Designing a minibinder against an Oenococcus oeni metallo-endopeptidase

The binder covers a surface made of an exposed strand, the neighbouring loops and nearby helices. Aromatic and aliphatic side chains line the strand and loop region, while the helices present histidines, threonines and acidic groups. This surface belongs to our target, an ImmA/IrrE family metallo-endopeptidase from Oenococcus oeni.

Target sequence: MIPTERIEAKYYKYKFHFVSFPEELYFLHGYINGNDIYINKNDSMELQSLTMIHEVVHAECDDGQDLTDHRPIKTGRAEFFADHIASRDVRRYLA

Starting binder, 65 residues: SMVRVRIRTSDGSGWGDIPKEDANDPEVMKKYVKLAKEFLEELLKENGIEDDDETVEIEVVPIEN

The binder's second strand pairs with the target backbone between F27 and I32. Its first strand reaches the target helices, and its second helix lies across target F21, L25 and Y38. All structures and binding outcomes here are computed predictions, and none has been measured. Each step makes one or more replacements in the baseline, the best binder so far.

1. We begin with R6L in the first strand, where the arginine hydrogen bonds to target H58 and forms a salt bridge with target E79. Predicted binding remains comparable, and the baseline stays. Leucine rests against target K74 and E79, and binder V5 gains contact with target F27, so new packing may offset the lost polar bonds.

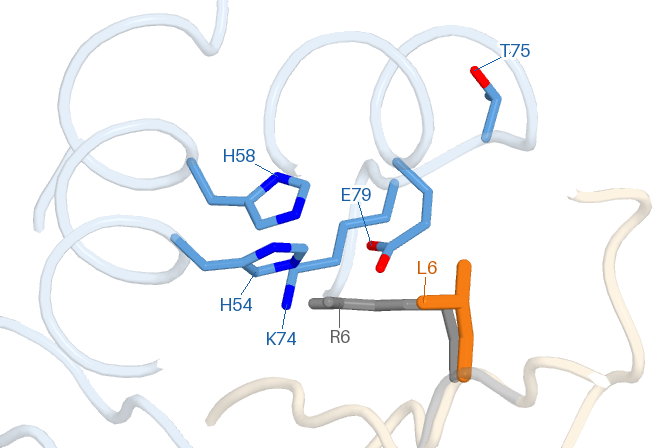
R6L near target H58, K74 and E79, with the old side chain gray, the new one orange and target residues blue. The close-ups each come from a single predicted structure, whose polar contacts are dashed; only those that persist from model to model count as bonds in the text.

2. W15F changes a second-strand residue that lies against target H29, T51 and H54 and hydrogen bonds to target E55. The variant is predicted to bind better and becomes the baseline. Phenylalanine keeps those neighbours and the backbone bonds to target H29 and G30, and now meets E55 through packing. The smaller ring probably fits this site more comfortably.

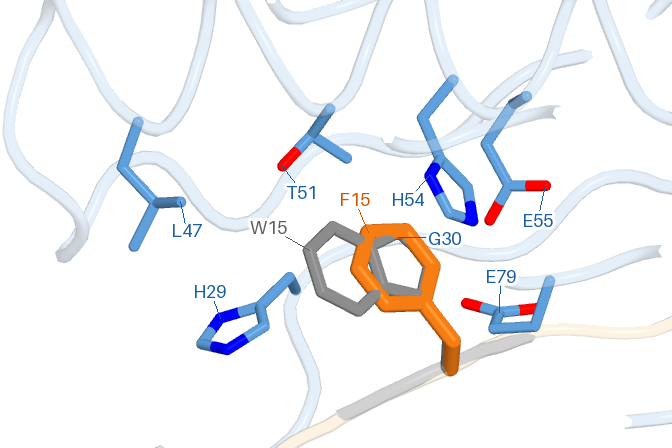
W15F among target H29, T51, H54 and E55.

3. V5K and I7T alter the first strand, where valine contacts target F27 and isoleucine grazes target L28. The computed effect on binding is strongly negative, and both are dropped. No reliable bound arrangement emerges, so we cannot read new contacts. Polar side chains may disrupt hydrophobic packing at the interface or within the binder.

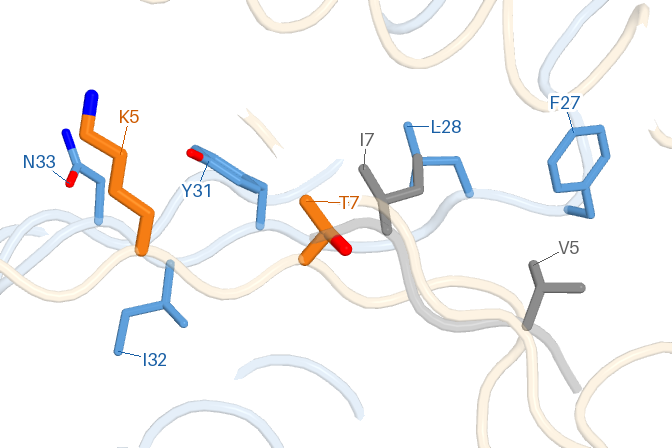
V5K and I7T near target F27, L28 and Y31.

4. R4N comes with V5F. The arginine forms salt bridges with target E79 and D83, and the valine touches target F27. Predicted binding deteriorates sharply, so the baseline stands. Phenylalanine still meets target F27, but asparagine only brushes target D83. Lost charge pairing is a plausible cause, although the added bulk at position 5 may contribute.

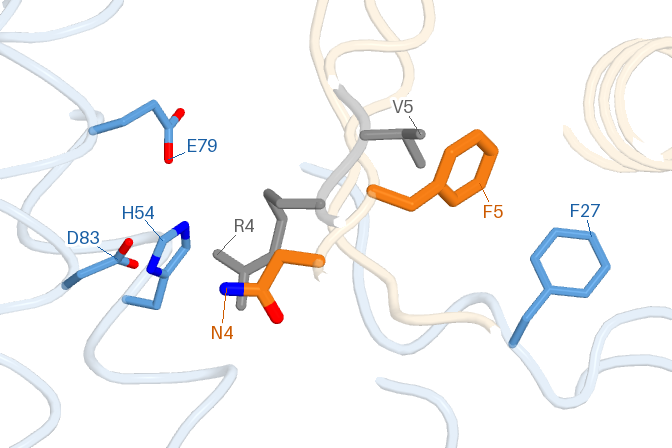
R4N and V5F with target F27, E79 and D83.

5. E59D shortens a third-strand side chain that hydrogen bonds to target T75. The variant is expected to bind about equally and is not kept. Aspartate has no lasting contact with the target, while binder R6 now leans on T75. The original bond appears dispensable.

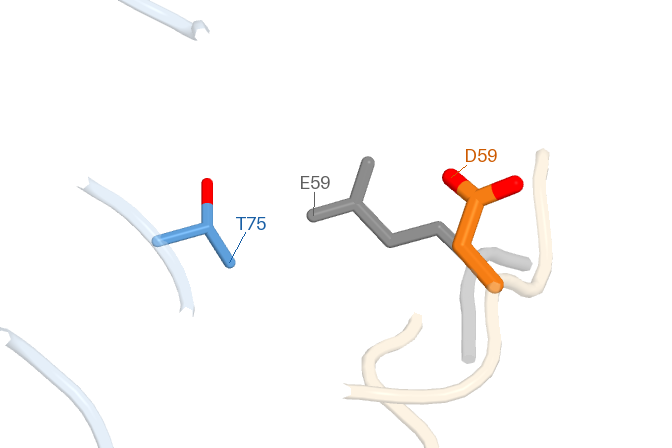
E59D beside target T75.

6. I18L and D22E come together. The isoleucine, in the second strand, contacts target F27, while the aspartate, in the first helix, has no consistent target partner. The predicted effect is positive, and both enter the baseline. Leucine stays against target F27, and glutamate hydrogen bonds to target Y26. Longer reach at position 22 or a better shape at 18 could be responsible.

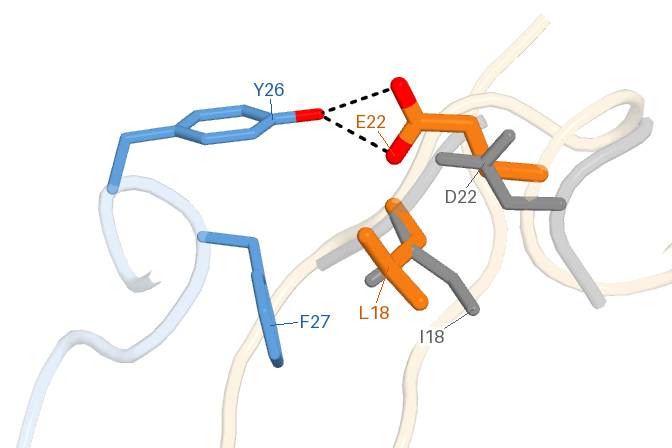
I18L and D22E beside target Y26 and F27.

7. F15W restores tryptophan where phenylalanine sits against target H29, T51, H54 and E55. Modelled binding deteriorates, and phenylalanine stays. Tryptophan makes hydrogen bonds to target H54 and E55, yet fares worse, in agreement with step 2. We infer that fit matters more here than extra polar bonds.

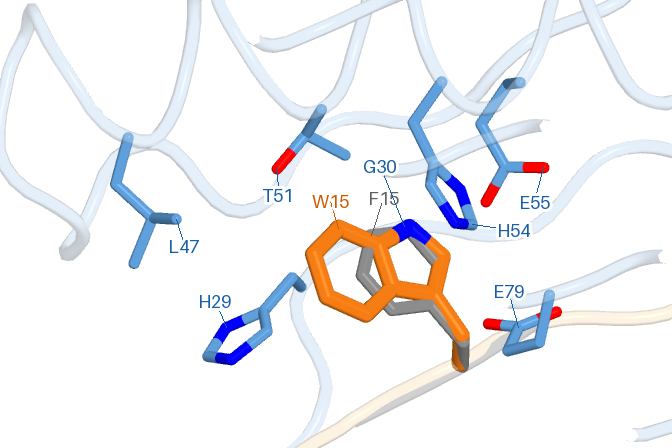
F15W among target H29, T51, H54 and E55.

8. N47L replaces a second-helix residue that hydrogen bonds to target Y38. The variant is predicted to bind about equally, leaving the baseline unchanged. Leucine only skims target D36 and Y38, and binder L44 loses contact with target N33. These interactions seem to contribute little.

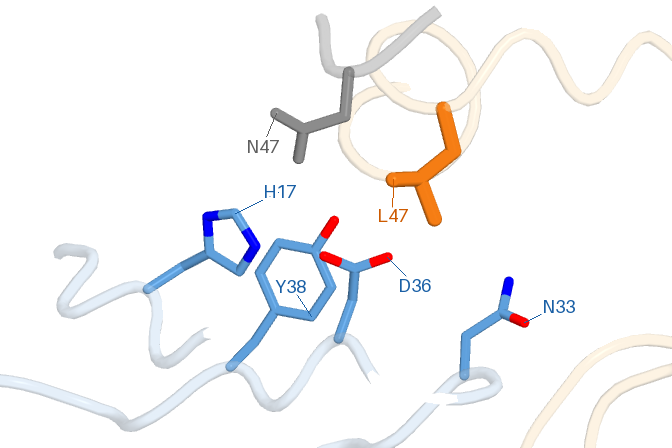
N47L near target N33, D36 and Y38.

9. F15H changes the ring lying against target H29, T51, H54 and E55, while E54G changes a binder loop residue with no regular target contact. The computed effect is neutral, and neither is kept. Histidine retains most of the packing and hydrogen bonds to target E55. A compact aromatic ring apparently suits the site even when it is polar.

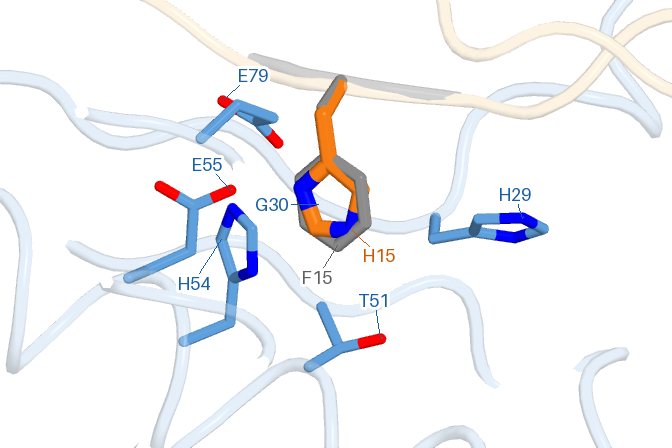
F15H among target H29, T51, H54 and E55.

10. F39E replaces a second-helix ring that covers target F21, P22 and L25. Predicted binding deteriorates greatly, and the replacement is discarded. Of those partners glutamate keeps only P22, and the binder also loses some packing at target L28 and Y38. A carboxylate is costly to strip of water and probably cannot substitute for a ring on this hydrophobic patch.

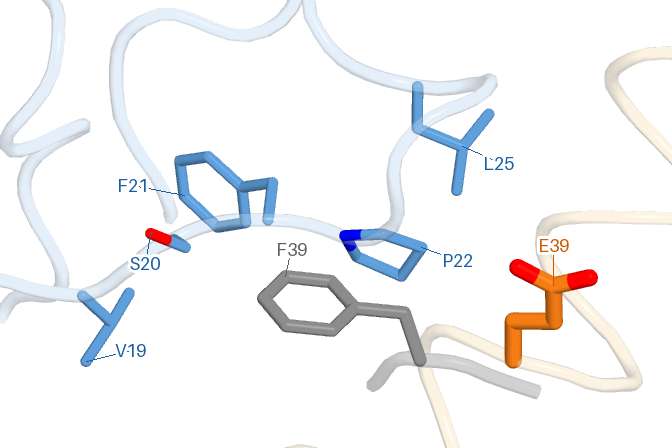
F39E facing target F21, P22 and L25.

11. F15I is paired with P62G. The phenylalanine contacts target H29, T51, H54 and E55, and the loop proline lightly touches target P72 and G76. The variant is expected to bind worse and is set aside. Isoleucine preserves the backbone pairing but packs only against target H54, and binder I63 leaves target F80. A branched side chain may fill the site less well than a ring, though glycine could also loosen the binder's tail.

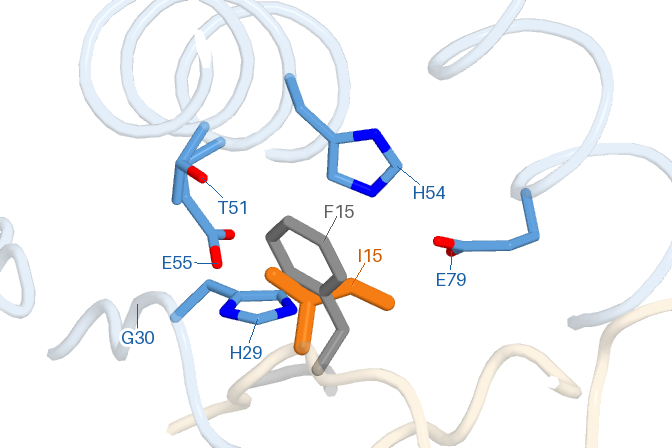
F15I among target H29, T51, H54 and E55.

12. D11A accompanies F15W. The aspartate, in a loop, grazes target I32, N33 and G34, and the phenylalanine occupies its site beside target H29 and H54. The predicted effect is strongly negative, so the baseline holds. Alanine makes a backbone hydrogen bond to target Y31, tryptophan lacks the contact with target E55, and binder R4 loses its salt bridge to target E79. Step 7 makes tryptophan a likely contributor, but does not account for the larger loss.

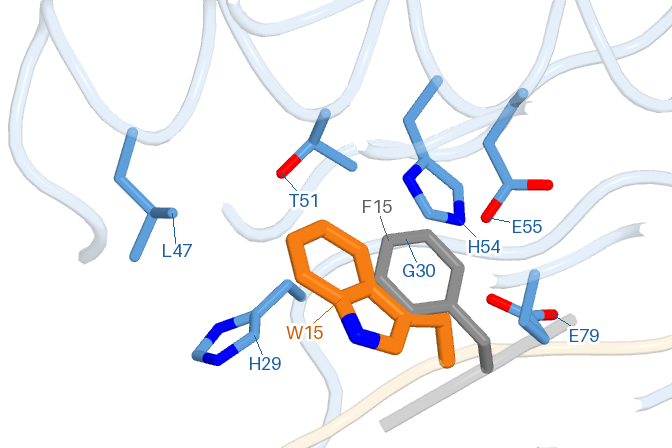
F15W with target H29, G30, H54 and E79.

13. R4G and E22D replace the arginine that pairs with target E79 and D83 and the glutamate that bonds to target Y26. Computed binding deteriorates sharply, and neither is retained. Glycine makes no lasting contact, aspartate scarcely reaches Y26, and binder F15 loses packing against target T51 and E55. As in step 4, the missing positive charge is a suspect, though the shorter acid may share the blame.

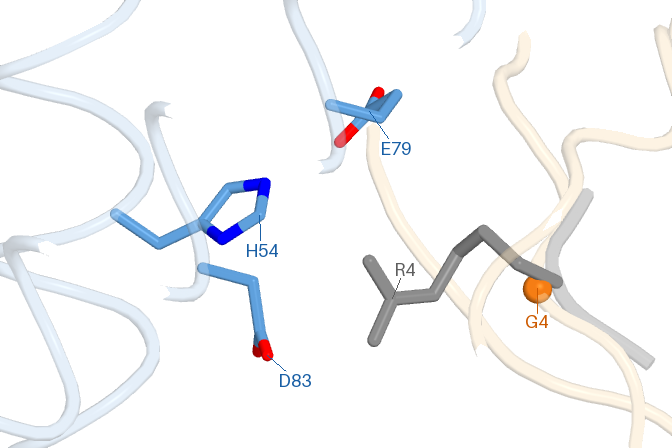
R4G near target H54, E79 and D83.

14. D17Y comes with E64S. The second-strand aspartate pairs with the backbone of target F27 and hydrogen bonds to target H29, while the tail glutamate brushes target F80. The variant is predicted to bind far worse and is dropped. Tyrosine keeps the backbone pairing but trades the H29 bond for packing. Serine still brushes target F80, although binder I63 loses its contact there. Target H29 may prefer a small polar partner, but the replacements are not tested separately.

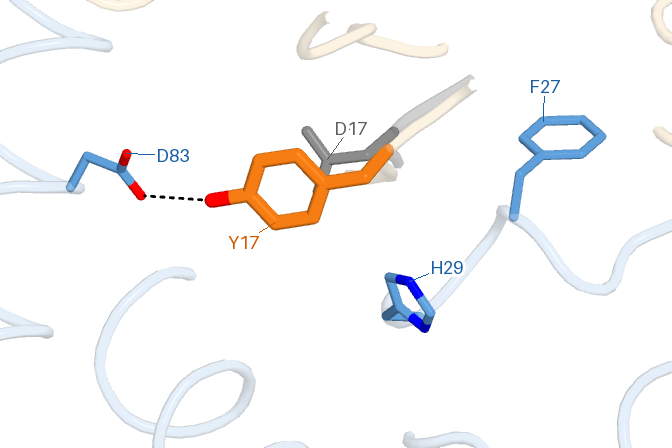
D17Y beside target F27, H29 and D83.

15. R6K is combined with D11A. In this baseline the arginine only skims target H58, T75 and E79, and the aspartate grazes target I32, N33 and G34. The modelled effect is positive, and both join the baseline. Lysine hydrogen bonds to target H58, lies against T75 and forms a salt bridge with E79. Binder A11 and G12 make backbone hydrogen bonds to target N33 and Y31, respectively. A better placed charge, a better seated loop or both may explain the gain.

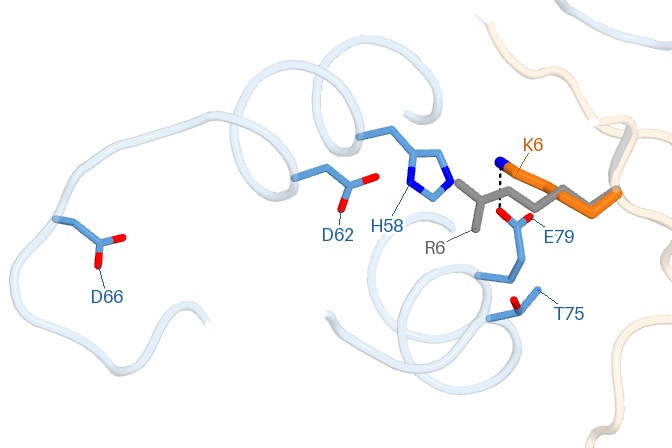
R6K near target H58, T75 and E79.

16. R4Q and R8N replace first-strand arginines, the former paired with target E79 and D83 and the latter hydrogen bonded to target T75. Predicted binding deteriorates greatly, and the baseline is kept. Glutamine makes only glancing contacts, asparagine has no stable partner, and binder K6 loses its bond to target H58. The shorter, neutral amides probably lack both the reach and the charge that this acidic surface favors.

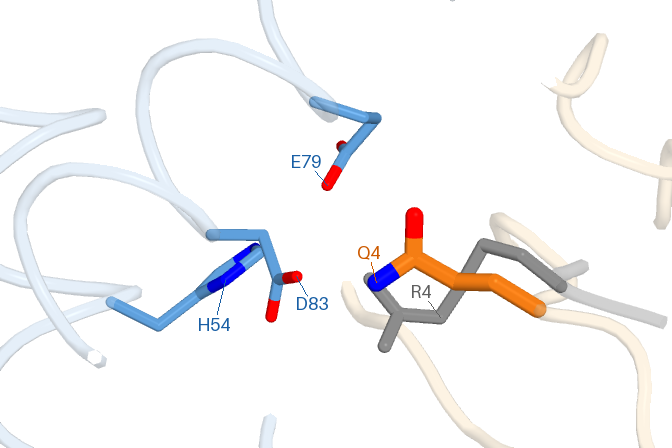
R4Q near target H54, E79 and D83.

The best design is the baseline from step 15. It carries R6K, D11A, W15F, I18L and D22E, has a confidently modelled interface, and is predicted to bind far better than the starting binder.

Final sequence: SMVRVKIRTSAGSGFGDLPKEEANDPEVMKKYVKLAKEFLEELLKENGIEDDDETVEIEVVPIEN

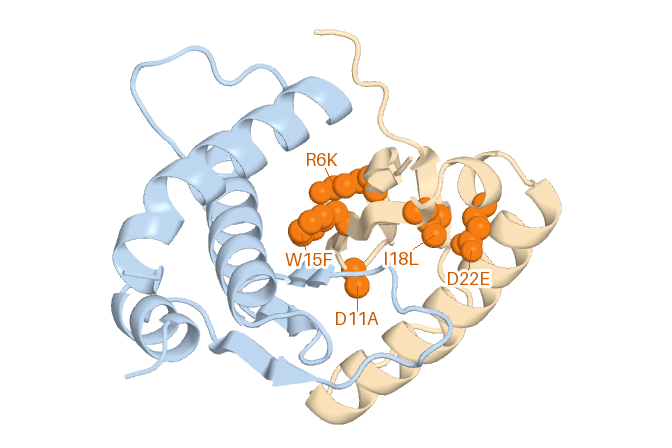
The final complex, with the target pale blue, the binder pale orange and side chains that differ from the start shown as orange spheres.

For this target, the predictions favor a binder that pairs its second strand with the exposed target backbone and places a compact aromatic ring at position 15, against target H29, T51 and H54. Phenylalanine has the clearest support, and histidine appears tolerated. Tryptophan fares worse, as does the variant containing isoleucine.

Toward the acidic target helix, they favor positive charge on the binder's first strand: arginine at 4 and 8, and lysine at the more tolerant position 6. Every variant lacking R4 has much weaker predicted binding, although each carries another replacement. On the hydrophobic side, they favor binder F39 over target F21, P22 and L25, with nonpolar residues at binder positions 5, 7 and 18 near target F27 and L28. Binder D17 and E22 supply polar partners for target H29 and Y26, and A11 bonds through the backbone, though the evidence for these comes from paired replacements. Binder positions 47 and 59 accept the changes tried. The predictions argue against putting charge on the hydrophobic patches, neutralizing the first-strand arginines at 4 and 8, and oversizing the side chains at 15 and 17.